Antibody Fv design against glycine cleavage system H protein

The target is the H protein of the glycine cleavage system, a small lipoyl carrier that shuttles intermediates between the system's enzymes. Its sequence is: MGVVRGCEVPEDLLYNIDNNVWIRKESDGTATVGLTSYACSLAGQIVSYTPKKVGKAVKKDKSCATVESGKWVGPAKTPVSGEVVATNDAVAAKPGLINEDPYGEGWLVKIKPDDWDGETGDLKTGGDALAAFEAKMDSDGFGGC

The site centres on a loop carrying Gly70, Lys71 and Trp72, flanked by strands bearing Thr66, Glu68, Val73, Gly74, Pro75 and Lys77. Lys52, Lys62 and Ser63 lie in other loops. Helices contribute Leu42, Lys136 and Asp140, with Phe142 in the loop just beyond.

The starting Fv is: VH: QVQLQESGPGLVAPSQSLSITCTVSGFSLTDYFVNWVRQPPGKGLEWLGMIYDLGVTGYNSALKSRLSISKDNSKSQVFLKMNSLHTDDTARYYCAREYKGAMDYWGQGTTVTVSS VL: DIVLTQSPASLSASVGETVTITCRASGNIDGFLAWYQQKQGKSPQLLVYYTDRLEDGVPSRFSGSGSGTQYSLKINSLQPDDFGSYYCQHNYDGITFGGGTKLEIK

Backbone model:
Amino acid sequence: MGVVRGCEVPEDLLYNIDNNVWIRKESDGTATVGLTSYACSLAGQIVSYTPKKVGKAVKKDKSCATVESGKWVGPAKTPVSGEVVATNDAVAAKPGLINEDPYGEGWLVKIKPDDWDGETGDLKTGGDALAAFEAKMDSDGFGGC
Amino acid sequence: QVQLQESGPGLVAPSQSLSITCTVSGFSLTDYFVNWVRQPPGKGLEWLGMIYDLGVTGYNSALKSRLSISKDNSKSQVFLKMNSLHTDDTARYYCAREYKGAMDYWGQGTTVTVSS
Amino acid sequence: DIVLTQSPASLSASVGETVTITCRASGNIDGFLAWYQQKQGKSPQLLVYYTDRLEDGVPSRFSGSGSGTQYSLKINSLQPDDFGSYYCQHNYDGITFGGGTKLEIK
Repeated sequence: MGVVRGCEVPEDLLYNIDNNVWIRKESDGTATVGLTSYACSLAGQIVSYTPKKVGKAVKKDKSCATVESGKWVGPAKTPVSGEVVATNDAVAAKPGLINEDPYGEGWLVKIKPDDWDGETGDLKTGGDALAAFEAKMDSDGFGGC
Repeated sequence: QVQLQESGPGLVAPSQSLSITCTVSGFSLTDYFVNWVRQPPGKGLEWLGMIYDLGVTGYNSALKSRLSISKDNSKSQVFLKMNSLHTDDTARYYCAREYKGAMDYWGQGTTVTVSS
Repeated sequence: DIVLTQSPASLSASVGETVTITCRASGNIDGFLAWYQQKQGKSPQLLVYYTDRLEDGVPSRFSGSGSGTQYSLKINSLQPDDFGSYYCQHNYDGITFGGGTKLEIK
């Protein structure tokens, strides 16, 4: 488990640093998308979660879900293009799971990627992701989780 | 009663720097985001940048190299600094509280004229 | 950067009429759009956020709608106090304002 300024950053995920999201390819060929712990720290306590419906196509760097806290409403932007194949009923019932377990139970959508190899080349992982998040936190003026 | 009030220099020479202070009351800077927006005479609104409740900043990409936003939570003040002023920077400058992606309370604005 | 194009740039209408102002985005903004009113010589005031959510204290004769790249603000039964300029703003990918629509009394 990597940590940058107190924010957990699992080293085995792929990250879009600028959009502050993670993605993991599953053994069945689908991919799971969620918010980072950094994104959750910025957003605050999440109270509403509205994913794109199963069957909808989403495009890389565009919204796959809307997340709302008491102070913020914004898109979670998918790292890859594809079709939404699952939404998270547990998060729908308890949006705070996104804050509590952003890398586990707090996932947002599962996508069937259109072109995994063609769209993941700009994503970061491992030590490169830790370094990129620290640089982003510096640029953002963020003190820590 | 939520209030924001800008205080700035009025007249500034080209090539110098602009500093504006936004003083807020009726809410805490640890709970809300604050945006800076300007409006040249007779023209529309232009977003300059923002500062989050946690101190994270964001800027208009076209102006980023000249802008700096900071705050002092204990003084309830947000600061805008703009370097290398041009006459085109003549505008009314506003600070505005952001809540849920929109600017729900605005200051009265302060006029800054950039002229020799 | 996403550009917001408002139309019309200006509009004349009478008290009691219904008007619609449009805001077109150069790319999908997925409903992350707000509307502001600015009366002559005053600061902007929030009317609508997230497409169709009415800010507290704003009269129900104002309504927002739209999706994707096309958004509208509708004002039913214009009142004398409604004349001024109107701006849309997105926060989908950064923050940008539209160019404004001036609503004048006929």

All structures and binding effects here are computed predictions, not experimental measurements. Binder residues carry the label VH or VL and are numbered sequentially along each chain, without an antibody numbering scheme; unlabelled residues belong to the target. Each mutant is built on and compared with the parent, meaning the best design so far.

1. This mutant has arginine in place of VH Gly58, a CDR-H2 residue with no steady target contact. Basically, the substitution pushes predicted binding upward, and the mutant becomes the parent. VH Arg58 forms a salt bridge with Asp140, whose backbone already hydrogen-bonds to VH Thr57. The new charge pair seems to outweigh the repulsion expected from nearby Lys136.

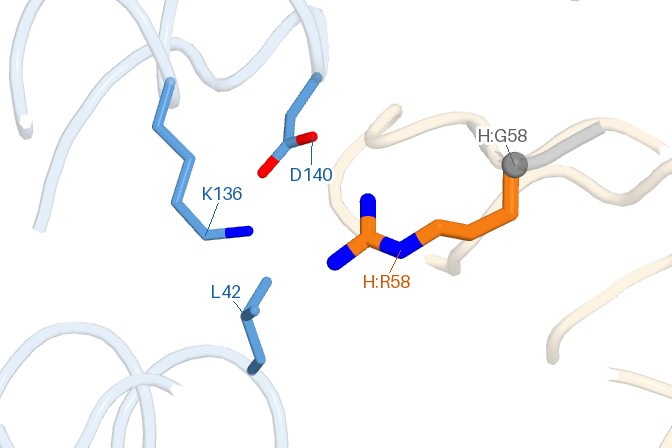
Arginine in place of VH Gly58 with Leu42, Lys136 and Asp140; close-ups show the old side chain in gray, the new one in orange and target residues in blue. Each close-up shows one of several predicted models, with close polar atoms joined by dashes; the description keeps to bonds found in a majority of the models.

2. Arginine goes in place of VH Val56, which rests against Leu42, Asp140 and Phe142 from CDR-H2. In the model, this variant looks like a far worse binder than the parent, and valine stays. No reliable bound arrangement emerges, so its contacts are unknown. A long, charged side chain probably fits poorly where a compact one meets leucine and phenylalanine, even with an aspartate close by.

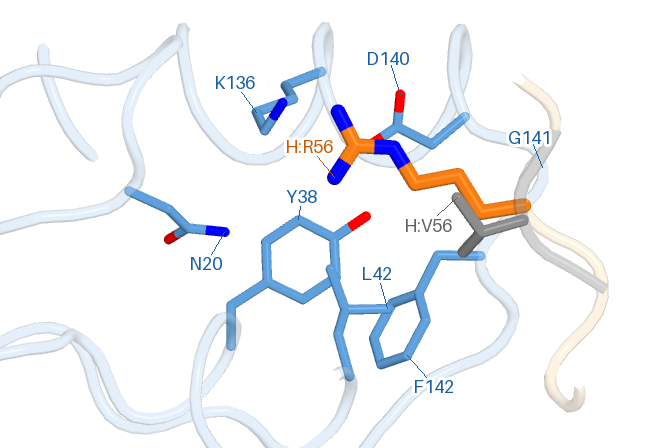
Arginine in place of VH Val56, overlaid on the parent's pose, with Tyr38, Leu42, Asp140 and Phe142.

3. Three substitutions come together: asparagine in place of VH Phe33, serine in place of VL Asp30 and tyrosine in place of VL Phe32. In the parent, VH Phe33 lies against Lys71, VL Asp30 pairs with Lys52 and hydrogen-bonds to Ser63, and VL Phe32 covers Thr66, Val73, Gly74 and Pro75. Given these changes, predicted binding drops, and none is kept. VL Tyr32 retains the packing and adds hydrogen bonds to Thr66 and the Gly74 backbone, but VH Asn33 only grazes Lys71 and VL Ser30 hardly reaches Ser63. The lost ring and salt bridge may outweigh the gains, though no single substitution can be blamed.

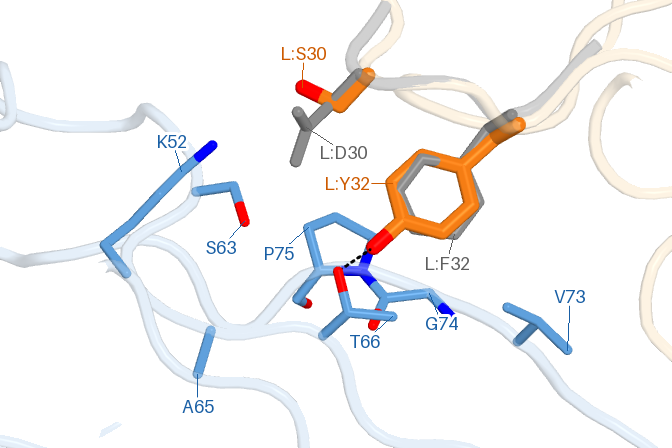
Tyrosine in place of VL Phe32 and serine in place of VL Asp30, with Lys52, Ser63, Thr66, Val73, Gly74 and Pro75.

4. Alanine goes in place of VL Glu55, a CDR-L2 residue that makes no lasting contact with the target. The change increases the Fv's predicted affinity and is carried forward. The alanine makes no steady contact either, although VH Lys100 now packs against Gly70. Any effect is presumably indirect, and the contacts do not establish its cause.

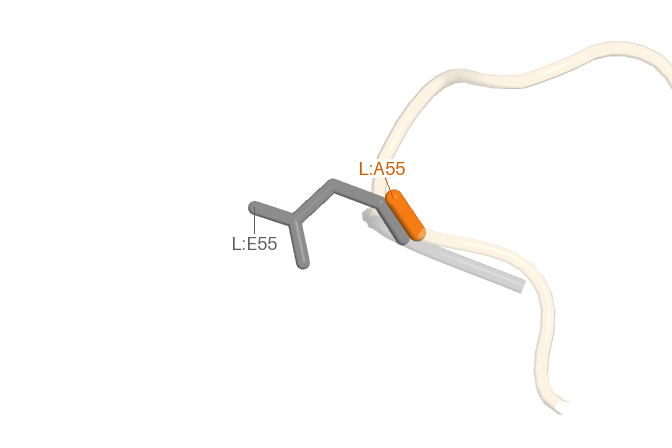
Alanine in place of VL Glu55, with no target residue near enough to draw.

5. This mutant has lysine in place of VL Arg53, the CDR-L2 residue that forms a salt bridge with Glu68. Basically, the swap pushes modelled binding downward, so arginine stays. VL Lys53 finds no steady partner and VH Lys100 leaves Gly70, while VL Asn91 gains a hydrogen bond to the Val73 backbone. Positive charge alone appears insufficient: arginine's longer reach and broad guanidinium group may be needed to hold Glu68.

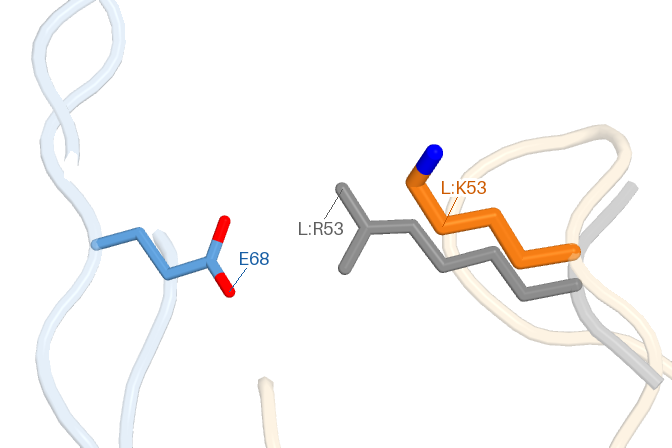
Lysine in place of VL Arg53, with Glu68.

6. Phenylalanine goes in place of VL Asp93, which pairs with Lys77 from CDR-L3. The variant is predicted to be a much worse binder than the parent and is set aside. The model cannot place it on the target with confidence. A likely reason is that the ring removes the lysine's counter-charge and adds nonpolar bulk at a polar spot.

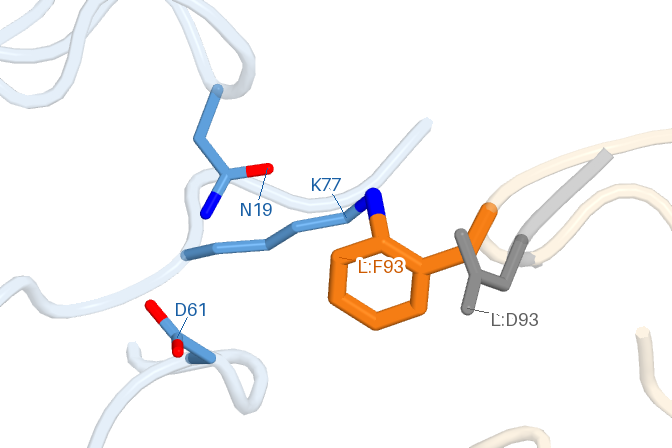
Phenylalanine in place of VL Asp93, with Asn19, Asp61 and Lys77.

7. This mutant carries glutamate in place of VH Asp53, a CDR-H2 residue that both packs against Lys71 and forms a salt bridge with it. With glutamate, computed binding falls, and the parent stands. VH Glu53 only brushes Lys71, and the bridge is gone. The charge is unchanged, so the extra methylene probably carries the carboxylate out of position.

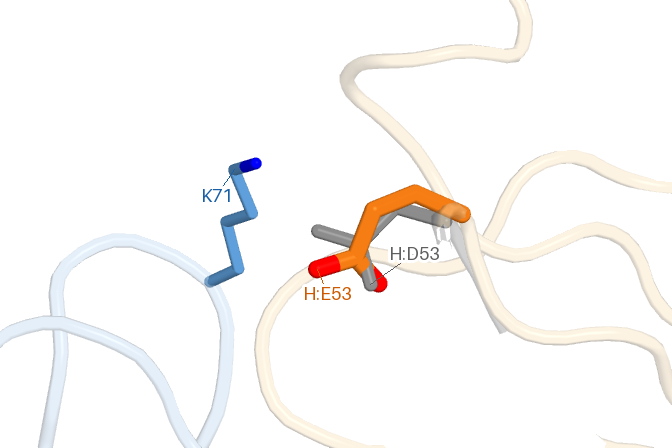
Glutamate in place of VH Asp53, with Lys71.

8. Asparagine goes in place of VL Arg53, the partner of Glu68. The change decreases predicted affinity and is not kept. As with lysine, the position loses steady contact with the target, and VH Lys100 comes off Gly70. Asparagine is short and neutral, which supports the inference that this position needs both reach and charge.

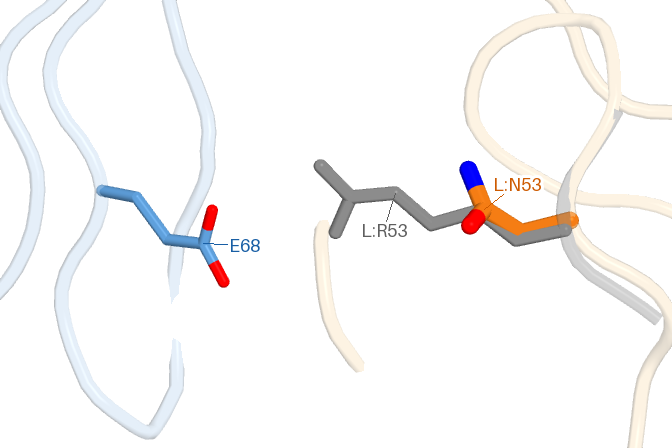
Asparagine in place of VL Arg53, with Glu68.

9. This mutant has leucine in place of VL Phe32, whose ring extends from CDR-L1 over Thr66, Val73, Gly74 and Pro75. Basically, leucine moves predicted binding up, and this becomes the parent. VL Leu32 gives up Thr66 but keeps the rest of the patch. VL Asn91 gains a hydrogen bond to the Val73 backbone, while VH Asp53 loses its packing on Lys71. A smaller nonpolar side chain may let the VL loops settle better against the strand.

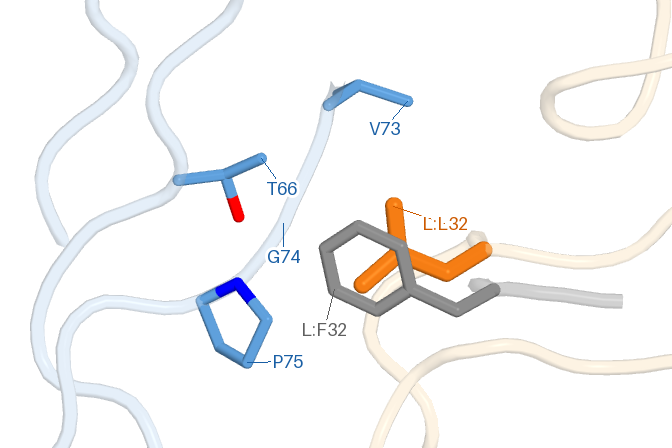
Leucine in place of VL Phe32, with Thr66, Val73, Gly74 and Pro75.

10. Asparagine goes in place of VL Tyr92, a CDR-L3 residue that lies against Ser63 and Pro75 and hydrogen-bonds to the Ser63 backbone. The modelled variant looks like a far worse binder than the parent, so tyrosine stays. VL Asn92 hydrogen-bonds to Lys77 but loses the tyrosine's contacts. Elsewhere, VL Asn91 and VH Lys100 lose hydrogen bonds to the target backbone, while VH Tyr99 gains one. A small amide apparently cannot replace a ring that both covers the proline and reaches Ser63.

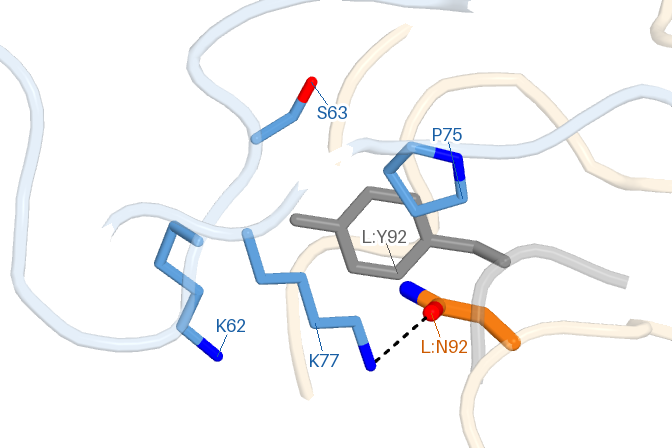
Asparagine in place of VL Tyr92, with Lys62, Ser63, Pro75 and Lys77.

11. This mutant has tyrosine in place of VH Gly55, which skims Asp140 and Gly141 from CDR-H2. Given tyrosine, predicted binding drops steeply, and glycine is retained. The Fv shifts on the target: VH Tyr55 lies against Asn19 and Lys77 and hydrogen-bonds with Pro75 and Lys136, but VH Phe33 and VH Asp53 lose their hold on Lys71, and VH Val56 leaves Leu42. The original arrangement probably has no room for the ring, or needs a backbone shape that favors glycine.

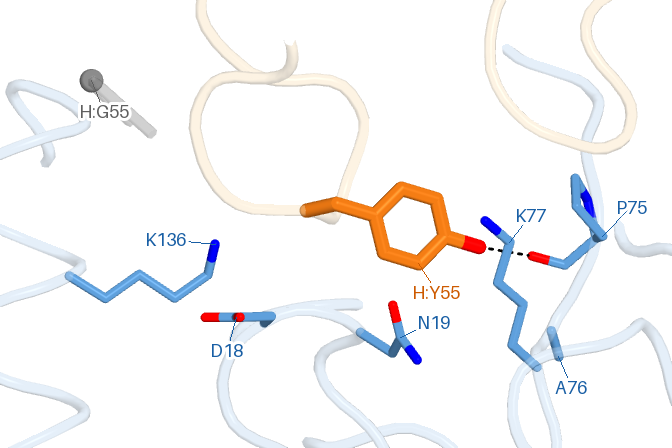
Tyrosine in place of VH Gly55, with the parent overlaid on the mutant's pose, beside Asn19, Pro75, Lys77 and Lys136.

12. Tryptophan goes in place of VH Phe33, the CDR-H1 ring that contacts Lys71 and Trp72. The change leaves predicted affinity essentially unaltered, so the parent stands. VH Trp33 still meets Trp72 but no longer packs against Lys71. The position seems to accept either aromatic, with no clear reward for size alone.

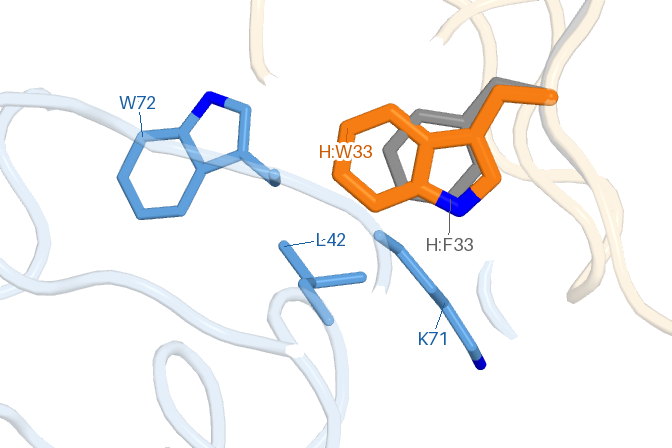
Tryptophan in place of VH Phe33, with Leu42, Lys71 and Trp72.

13. This mutant combines valine in place of VH Gly55, arginine in place of VH Glu98 and arginine in place of VL Tyr92. VH Gly55 skims Asp140 and Gly141, VH Glu98 in CDR-H3 grazes Trp72, and VL Tyr92 holds Ser63 and Pro75. Basically, the set pushes predicted binding far downward and is discarded. No dependable pose is found, and the substitutions cannot be separated. Both VH Gly55 and VL Tyr92 fare badly when replaced alone by other residues, so either could be involved, as could the added positive charge facing a lysine-rich site.

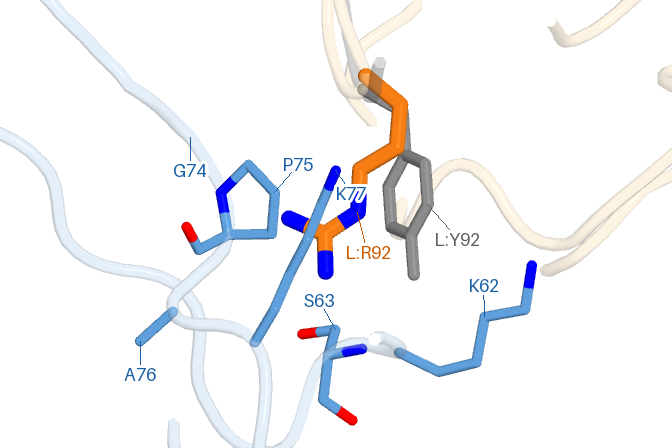
Arginine in place of VL Tyr92, overlaid on the parent's pose, with Lys62, Ser63, Pro75 and Lys77.

14. Arginine goes in place of VL Tyr50, which rests on Val73 from CDR-L2. By prediction, this variant is a worse binder than the parent and is not carried forward. VL Arg50 keeps the Val73 contact and adds a salt bridge with Glu68, but VH Lys100 loses a hydrogen bond to the Ser69 backbone and VL Leu32 leaves Pro75. Glu68 already has VL Arg53 and VH Lys100 beside it, so another positive charge may simply crowd them.

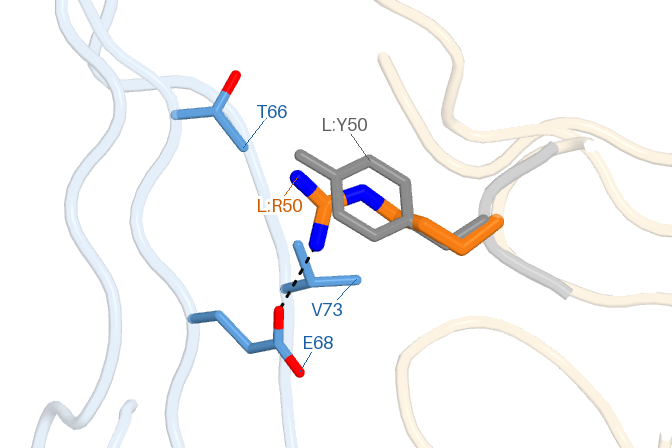
Arginine in place of VL Tyr50, with Thr66, Glu68 and Val73.

15. This mutant has tryptophan in place of VH Phe33, aspartate in place of VH Glu98 and valine in place of VL Tyr50. The old residues respectively pack against Lys71 and Trp72, graze Trp72, and rest on Val73. With all three, predicted binding rises, making this the parent. VH Trp33 contacts both Lys71 and Trp72, VH Asp98 lightly touches Lys71, and VL Val50 only skims Val73, against which VH Lys100 now packs. The Ser69 and Pro75 contacts lost in mutant 14 go here too, so their loss is unlikely to explain that result alone. Since tryptophan by itself is neutral, the gain probably involves the other substitutions or the combination, perhaps because the smaller residues leave room around the Lys71 loop.

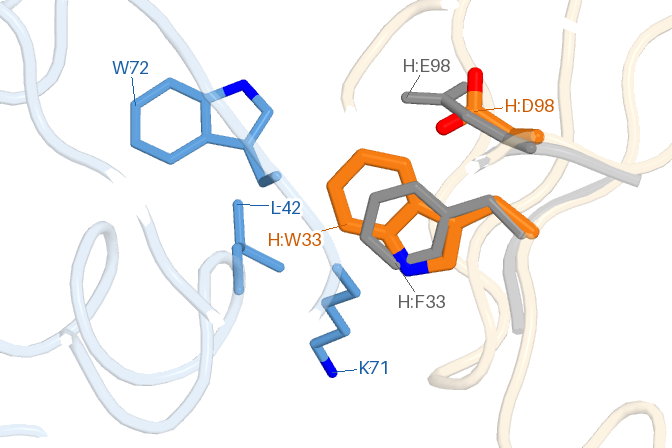
Tryptophan in place of VH Phe33 and aspartate in place of VH Glu98, with Leu42, Lys71 and Trp72.

16. Leucine goes in place of VH Lys100 in CDR-H3. The lysine pairs with Glu68, packs against it and against Gly70 and Val73, and shares a backbone hydrogen bond with Lys71. The change does not appreciably alter computed affinity, and lysine stays. VH Leu100 trades those contacts for packing on Lys71 and Trp72, and VH Leu54 gains contact with Leu42. Nonpolar packing may offset the lost polar bonds.

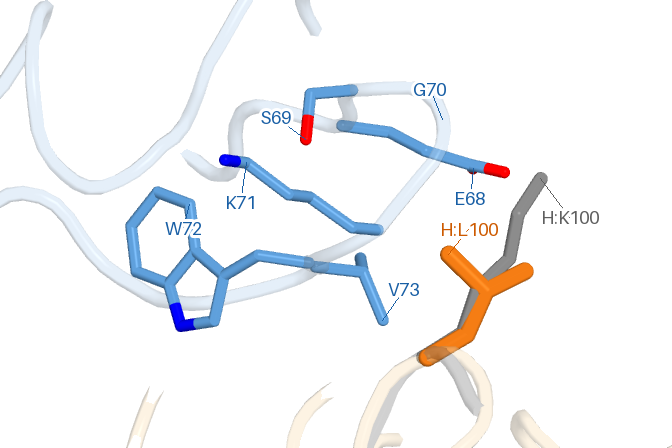
Leucine in place of VH Lys100, with Glu68, Gly70, Lys71, Trp72 and Val73.

17. This mutant has valine in place of VH Leu54, a CDR-H2 residue in light contact with Ser41, Leu42, Gly141 and Phe142. Basically, predicted binding goes nowhere, and the parent stands. VH Val54 just brushes Leu42 and Phe142. Neither side chain packs firmly, which probably explains the indifference.

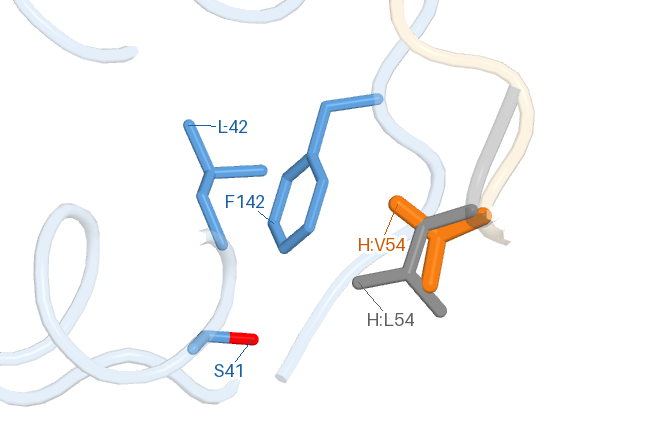
Valine in place of VH Leu54, with Ser41, Leu42 and Phe142.

The best design is mutant 15, which has a confidently modelled interface and is predicted to bind far better than the starting Fv. It carries VH Trp33, VH Asp98 and VH Arg58, along with VL Leu32, VL Val50 and VL Ala55: VH: QVQLQESGPGLVAPSQSLSITCTVSGFSLTDYWVNWVRQPPGKGLEWLGMIYDLGVTRYNSALKSRLSISKDNSKSQVFLKMNSLHTDDTARYYCARDYKGAMDYWGQGTTVTVSS VL: DIVLTQSPASLSASVGETVTITCRASGNIDGLLAWYQQKQGKSPQLLVYVTDRLADGVPSRFSGSGSGTQYSLKINSLQPDDFGSYYCQHNYDGITFGGGTKLEIK

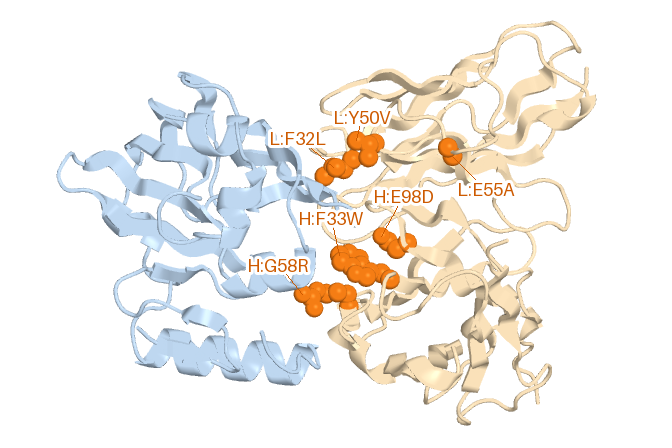
The whole final complex, with the target in pale blue, the Fv in pale orange and the side chains that differ from the start as orange spheres.

Against this target, the predictions favor nonpolar packing surrounded by well-placed charge pairs. The packing calls for an aromatic at VH 33 against Lys71 and Trp72, a compact valine at VH 56 against Leu42 and Phe142, leucine at VL 32 over Val73 and Gly74, and tyrosine at VL 92 spanning Ser63 and Pro75. The favored charge pairs are VH Arg58 with Asp140, VH Asp53 with Lys71, VL Arg53 with Glu68 and VL Asp93 with Lys77. VL Asp30 also pairs with Lys52, though its role is not tested alone.

Alanine is favored over glutamate at VL 55 for reasons that remain unclear, while VH 54 and VH 100 tolerate the aliphatic replacements tried. The predictions argue against bulk at VH 55, arginine at VH 56 or VL 50, and removing VL Tyr92 or VL Asp93. They also discourage like-for-like charge swaps at VH 53 and VL 53, where side-chain length and shape appear to matter along with charge.